A binder at this site on small ribosomal subunit protein bS6, from Bacillota, faces a mixed surface. The strands display hydrophobic side chains among acidic and basic ones, so the binder has to cover nonpolar patches while accommodating the charges beside them.

Target sequence: MNKYEILYIIQNGIDDDQKSSTVEKYSKLVETLNGKVESVDKWGTKKYAYPIDYKNEGYYVLMNFEADDTVPAEIRRQMGNDENVVREMIIRK

Starting binder, a nanobody: QLQLVESGGGLVQAGGSMRLSCAASRNIRFFTMGWHRQAPGKQRELVAKINLGGTNYADSVKGRFTISRDNTKNTVYLQMNSLKVEDTAVYYCAAQLIFSEEKYWGQGTQVTVSS

Structure prediction before any mutation:
Amino acid sequence: MNKYEILYIIQNGIDDDQKSSTVEKYSKLVETLNGKVESVDKWGTKKYAYPIDYKNEGYYVLMNFEADDTVPAEIRRQMGNDENVVREMIIRK
Amino acid sequence: QLQLVESGGGLVQAGGSMRLSCAASRNIRFFTMGWHRQAPGKQRELVAKINLGGTNYADSVKGRFTISRDNTKNTVYLQMNSLKVEDTAVYYCAAQLIFSEEKYWGQGTQVTVSS
Repeated sequence: MNKYEILYIIQNGIDDDQKSSTVEKYSKLVETLNGKVESVDKWGTKKYAYPIDYKNEGYYVLMNFEADDTVPAEIRRQMGNDENVVREMIIRK
Repeated sequence: QLQLVESGGGLVQAGGSMRLSCAASRNIRFFTMGWHRQAPGKQRELVAKINLGGTNYADSVKGRFTISRDNTKNTVYLQMNSLKVEDTAVYYCAAQLIFSEEKYWGQGTQVTVSS
């Protein structure tokens, strides 16, 4: 079990319920993969320095979790296939 | 909201050393952190920056200054060695969240290098 921190950006064009559902999806994914979510911080909508996918802002979320070494790759894979996730960055602590 | 508080400035003789600290009010892991300085009558200039990709320094301080960070303390440091009179300035800590235009500044700390 290692400690990880992920910052991910949800596209801002979906409503608050869809944003909340996306946050819940990835918290549950950690738990489904036998990890433990330590915290989820919704940092909110931030303007980008440069357009991403022709958009000027996104919804930032910070999640801290514990999991085995295989879990970060699966989170990246699912987020990469999720049209509501613009960017993600995972760091082992 | 991210608050930045600088400390460690003061008076030092040329050739001496000084370490500046910048305490952040929250997690700085996904920020580009930096030190800027403004001498009297001059524009504010970047001195050093640090992010997940590494460090970068102004040519005037390379080899003399070192930026570092302690993510567990949400603190960034600037170690300044071989100080020169021309390093005299107000030093500001800055933070910019990854991909974002949002930039945060501290209130600054005075560094005075005497001959």

Numbering is sequential along each chain and follows no antibody scheme. Every structure and binding effect described here is computed, not measured.

Q: What comes of F to W at position 99 with E to A at position 101, both in the binder's CDR3 loop?

A: The pair is expected to enhance affinity and becomes the running best. Where F99 touches target I52 and R87, the larger W99 covers target L7, I9, R87, E88 and M89. Both positions keep their backbone hydrogen bonds, 99 to target A49 and 101 to target K47. Broader packing plausibly helps, but this mutant does not separate the replacements.

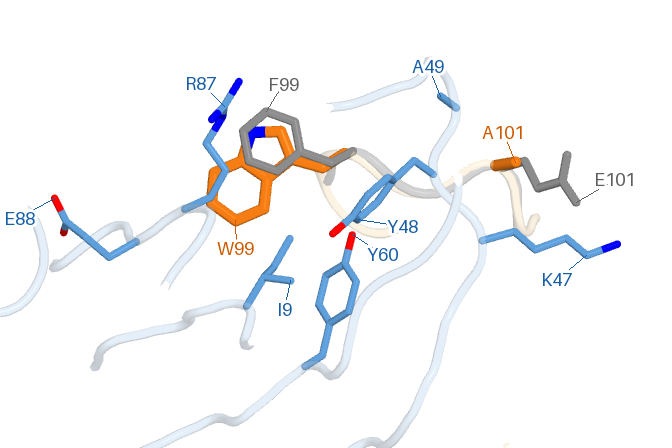
F to W at position 99 and E to A at position 101, with old side chains gray, new ones orange, and target residues including I9, K47 and R87 blue. Throughout, dashed lines are the polar contacts of just the one model drawn; some don't hold up in repeat predictions, and the text doesn't count them.

Q: How does R to S at position 29, in CDR1, fare?

A: It is predicted to stabilize the complex and is carried forward. R29 forms a salt bridge with target E5 and touches target I91, but lies near target K93. Serine hydrogen-bonds to E5 instead, probably sparing the binder repulsion from that lysine.

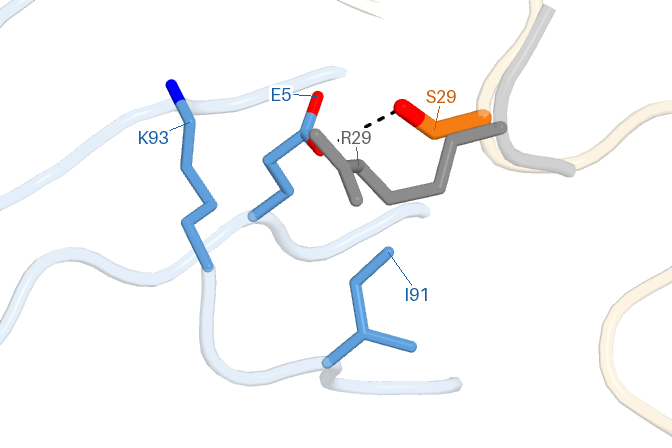
R to S at position 29, with target E5, I91 and K93.

Q: What about S to E at position 100 with Y to Q at position 104, in CDR3?

A: Predicted affinity is about the same, so the running best stands. E100 rests against target K46 but lacks serine's hydrogen bond to the target K47 backbone. Y104 only grazes K46, so glutamine has little contact to lose.

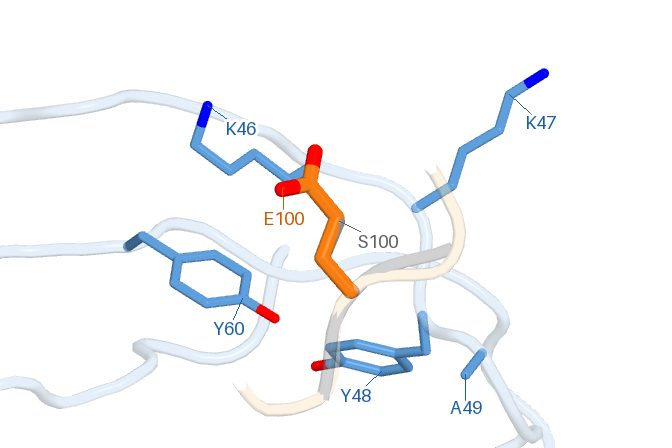
S to E at position 100, with target K46, K47 and Y60.

Q: And I to Y at position 98, in CDR3?

A: The calculation disfavors it. Tyrosine keeps the backbone hydrogen bond to target Y60 and the contact with target M89, but loses target L7. The ring may fit this spot less well than an aliphatic chain.

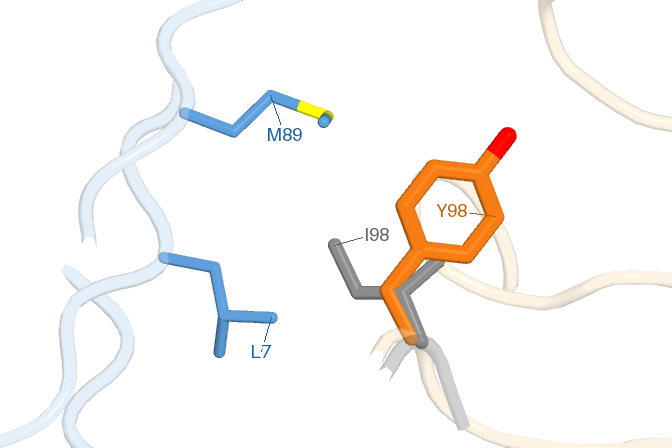
I to Y at position 98, with target L7 and M89.

Q: What does F to W at position 30, in CDR1, do?

A: It is expected to reduce affinity. F30 lies across target E5, I6, L7, L62, M89 and I91. Tryptophan keeps these, reaches target I90 and hydrogen-bonds to E5, yet binder R26, N27 and S29 lose their contacts with target W43, L62 and E5, respectively. The larger ring seems to unsettle its own loop.

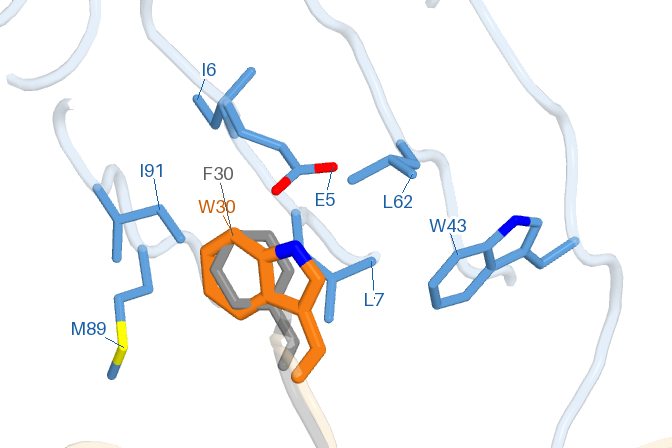
F to W at position 30, with target E5, L7, L62 and I91.

Q: What follows from W to M at position 99?

A: The replacement is predicted to destabilize the complex. Methionine retains target I9, R87 and the backbone bond to A49, but trades target L7, E88 and M89 for I52. This suggests that the reach of the broad indole ring matters.

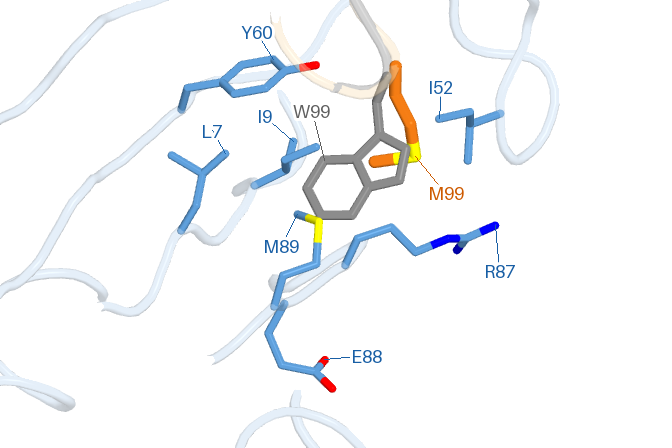
W to M at position 99, with target L7, I9, I52 and M89.

Q: How about F to V at position 30 with L to G at position 97, in CDR3?

A: This mutant is strongly disfavored by the calculation. No reliable bound structure emerges, so its contacts cannot be read. Shrinking both F30 and L97, which lies against target W43, K46 and Y60, presumably removes too much packing.

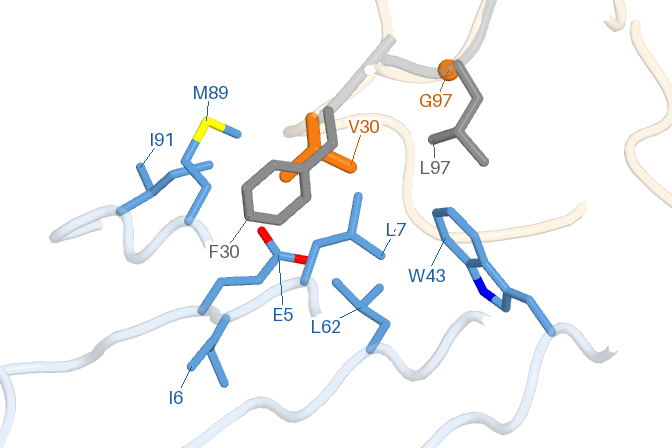
F to V at position 30 and L to G at position 97, with target L7, W43 and M89.

Q: What happens in CDR3 with I to L at position 98, S to A at position 100 and K to T at position 103?

A: Together they are expected to enhance affinity, and all three enter the running best. L98 keeps target M89 and its backbone bond to target Y60, while contact with target L7 passes to binder L97. A100 also bonds to Y60 through its backbone, but lacks serine's bond to target K47. Neither residue at 103 makes lasting contact. The contacts do not reveal which replacement helps.

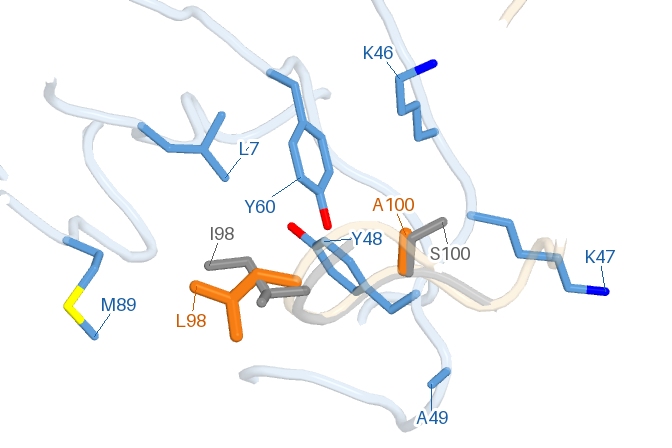
I to L at position 98 and S to A at position 100, with target L7, K47, Y60 and M89.

Q: What is the effect of W to D at position 99 with Y to Q at position 104?

A: The pair is predicted to destabilize the complex. Aspartate gains a salt bridge with target R87 and a hydrogen bond to target Y50, but leaves target L7, I9, E88 and M89. Q104 stays off the target. The new polar bonds apparently do not repay the lost packing.

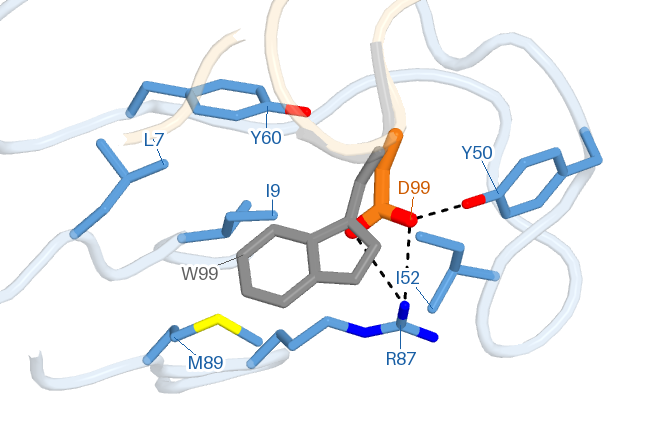
W to D at position 99, with target L7, Y50 and R87.

Q: How does F to T at position 30 compare?

A: A large reduction in affinity is expected. Of phenylalanine's partners, the small, polar threonine reaches only target L7 and I91, probably leaving much of the patch uncovered. New hydrogen bonds from binder Q1 and Y104 to target K46 do not appear to compensate.

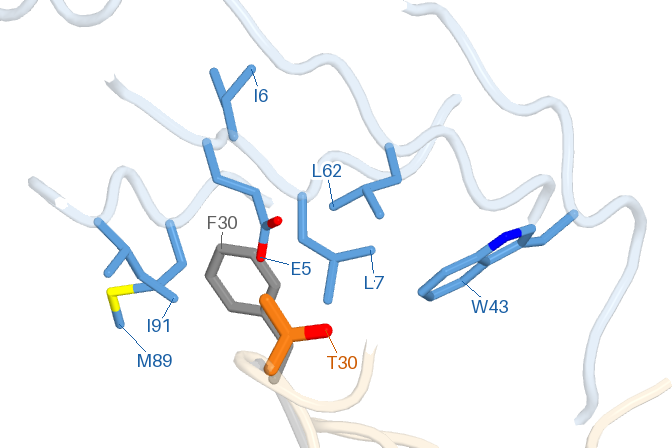
F to T at position 30, with target L7, L62, M89 and I91.

Q: And A to K at position 100?

A: The calculation strongly disfavors it. Where alanine offers a backbone bond to target Y60, lysine presses against target K46. Repulsion between the positive charges is a likely cause, since glutamate is tolerated here in an earlier mutant.

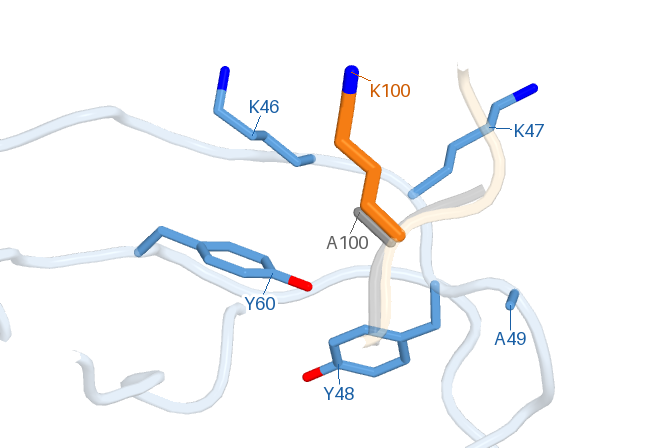
A to K at position 100, with target K46 and Y60.

Q: What results from S to K at position 29, F to L at position 30 and Y to D at position 104?

A: They are predicted to destabilize the complex greatly. K29 reaches target I91 and the backbone of target R92, but the hydrogen bonds from binder positions 29 and 27 to target E5 disappear. L30 misses target I6 and L62, and D104 has no steady partner. The CDR1 losses may add up, though no replacement is isolated.

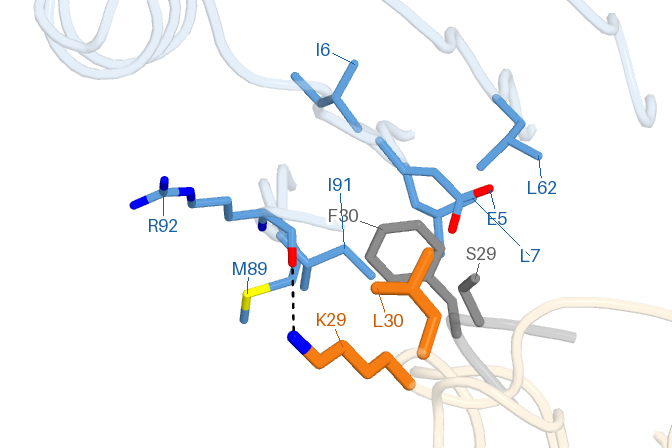
S to K at position 29 and F to L at position 30, with target E5, L62, I91 and R92.

Q: What about R to K at position 26 with F to Y at position 31, in CDR1?

A: The calculation finds little difference, and neither is kept. Y31 rests on target W43 as phenylalanine does. K26 only brushes W43 but avoids arginine's closeness to target K46, changes that may offset each other.

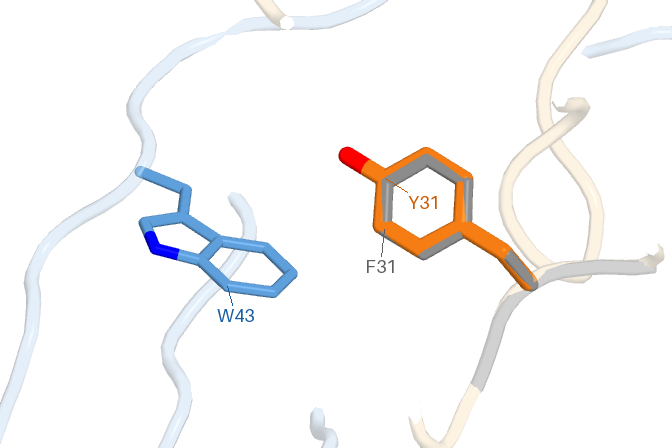
F to Y at position 31, with target W43.

Q: How do N to G at position 27, in CDR1, and A to R at position 100 fare together?

A: They are expected to reduce affinity sharply. Glycine gives up asparagine's hydrogen bond to target E5 and its contact with target L62. R100 bonds to the target K47 backbone, but binder A101 loses its own bond there, and positive charge again sits near target K46. Either replacement could be responsible.

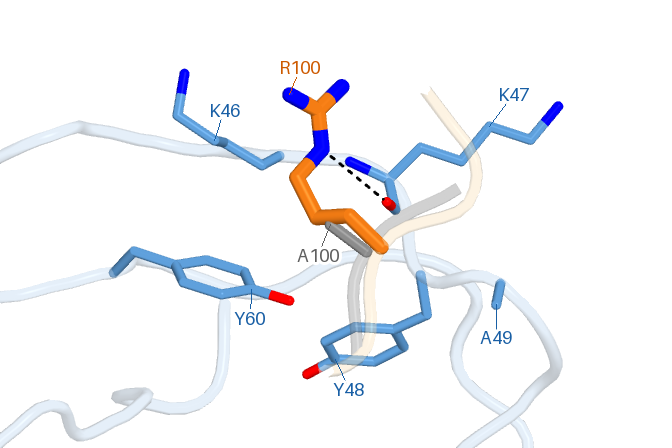
A to R at position 100, with target K46, K47 and Y60.

Q: What if R to K at position 26 comes with Y to N at position 104?

A: Predicted stability is essentially unchanged, and the running best stays. Contact with target W43 thins at 26, and the faint touch on target K46 vanishes at 104. Neither contact seems critical.

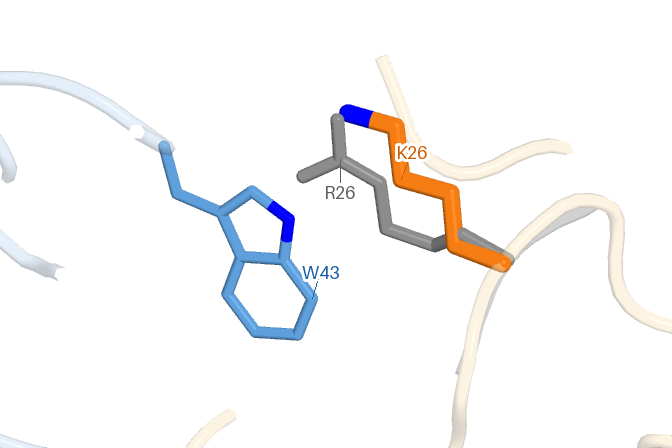
R to K at position 26, with target W43.

Q: What comes of F to L at position 30 with L to K at position 98?

A: This mutant is heavily disfavored by the calculation. L30 loses target L62, and binder N27 lets go of target E5 and L62, although binder R26 gains salt bridges to target E5 and D41. K98 keeps leucine's contacts, but placing a charge against target M89 may carry its own cost.

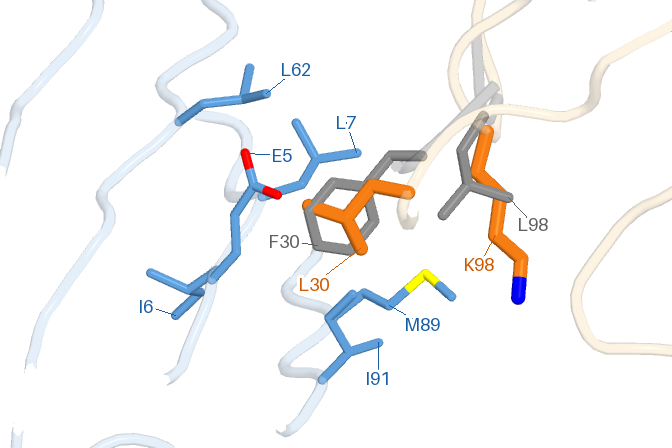
F to L at position 30 and L to K at position 98, with target E5, L62 and M89.

Q: And A to I at both positions 100 and 101?

A: Marked destabilization of the complex is predicted. I100 leans on target K46 and Y60 without alanine's backbone bond to Y60. I101 keeps its bond to target K47 and adds target A49, while binder W99 loses target E88. The branched side chains may strain the loop despite their extra contacts.

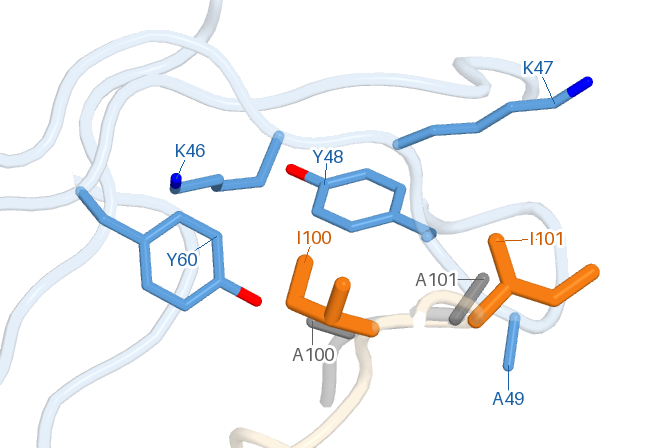
A to I at positions 100 and 101, with target K46, K47, A49 and Y60.

Q: What happens with L to F at position 97, W to F at position 99 and Y to R at position 104?

A: The combination is expected to reduce affinity. F97 keeps target L7, W43 and Y60 but loses K46, and R104 finds no steady partner. F99 trades target L7, E88 and M89 for I52, just as methionine does, which makes it a plausible contributor.

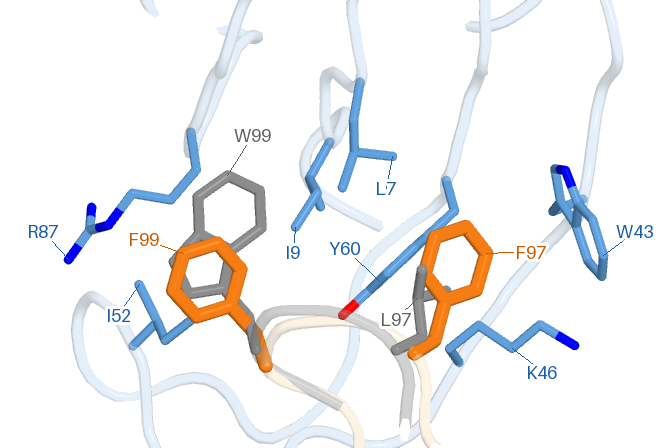
L to F at position 97 and W to F at position 99, with target L7, W43, I52 and R87.

The best design overall carries S29, L98, W99, A100, A101 and T103, and the calculation strongly favors it over the start.

Final sequence: QLQLVESGGGLVQAGGSMRLSCAASRNISFFTMGWHRQAPGKQRELVAKINLGGTNYADSVKGRFTISRDNTKNTVYLQMNSLKVEDTAVYYCAAQLLWAAETYWGQGTQVTVSS

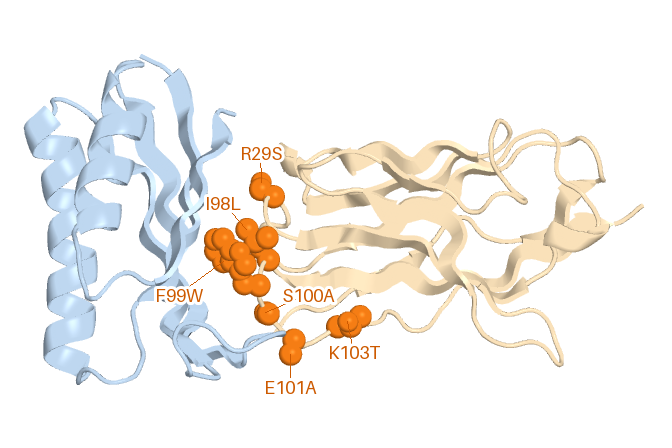
The final complex, with the target pale blue, the binder pale orange and side chains that differ from the start as orange spheres.

For this target, the predictions favor aromatic anchors at binder positions 30 and 99: phenylalanine over target L7, L62, M89 and I91, and tryptophan over target L7, I9, R87 and M89. Around them, the favored binder has leucines at 97 and 98, an aromatic ring at 31 against target W43, and small neutral polar residues at 27 and 29 bonding to target E5. Its CDR3 backbone bonds to target K47, A49 and Y60, with compact alanines at 100 and 101. Binder positions 26 and 104 appear more forgiving.

The predictions argue against shrinking either anchor, enlarging the one at 30, or placing tyrosine at 98. They also disfavor isoleucines at 100 and 101 together, and a positive charge at 100 beside target K46.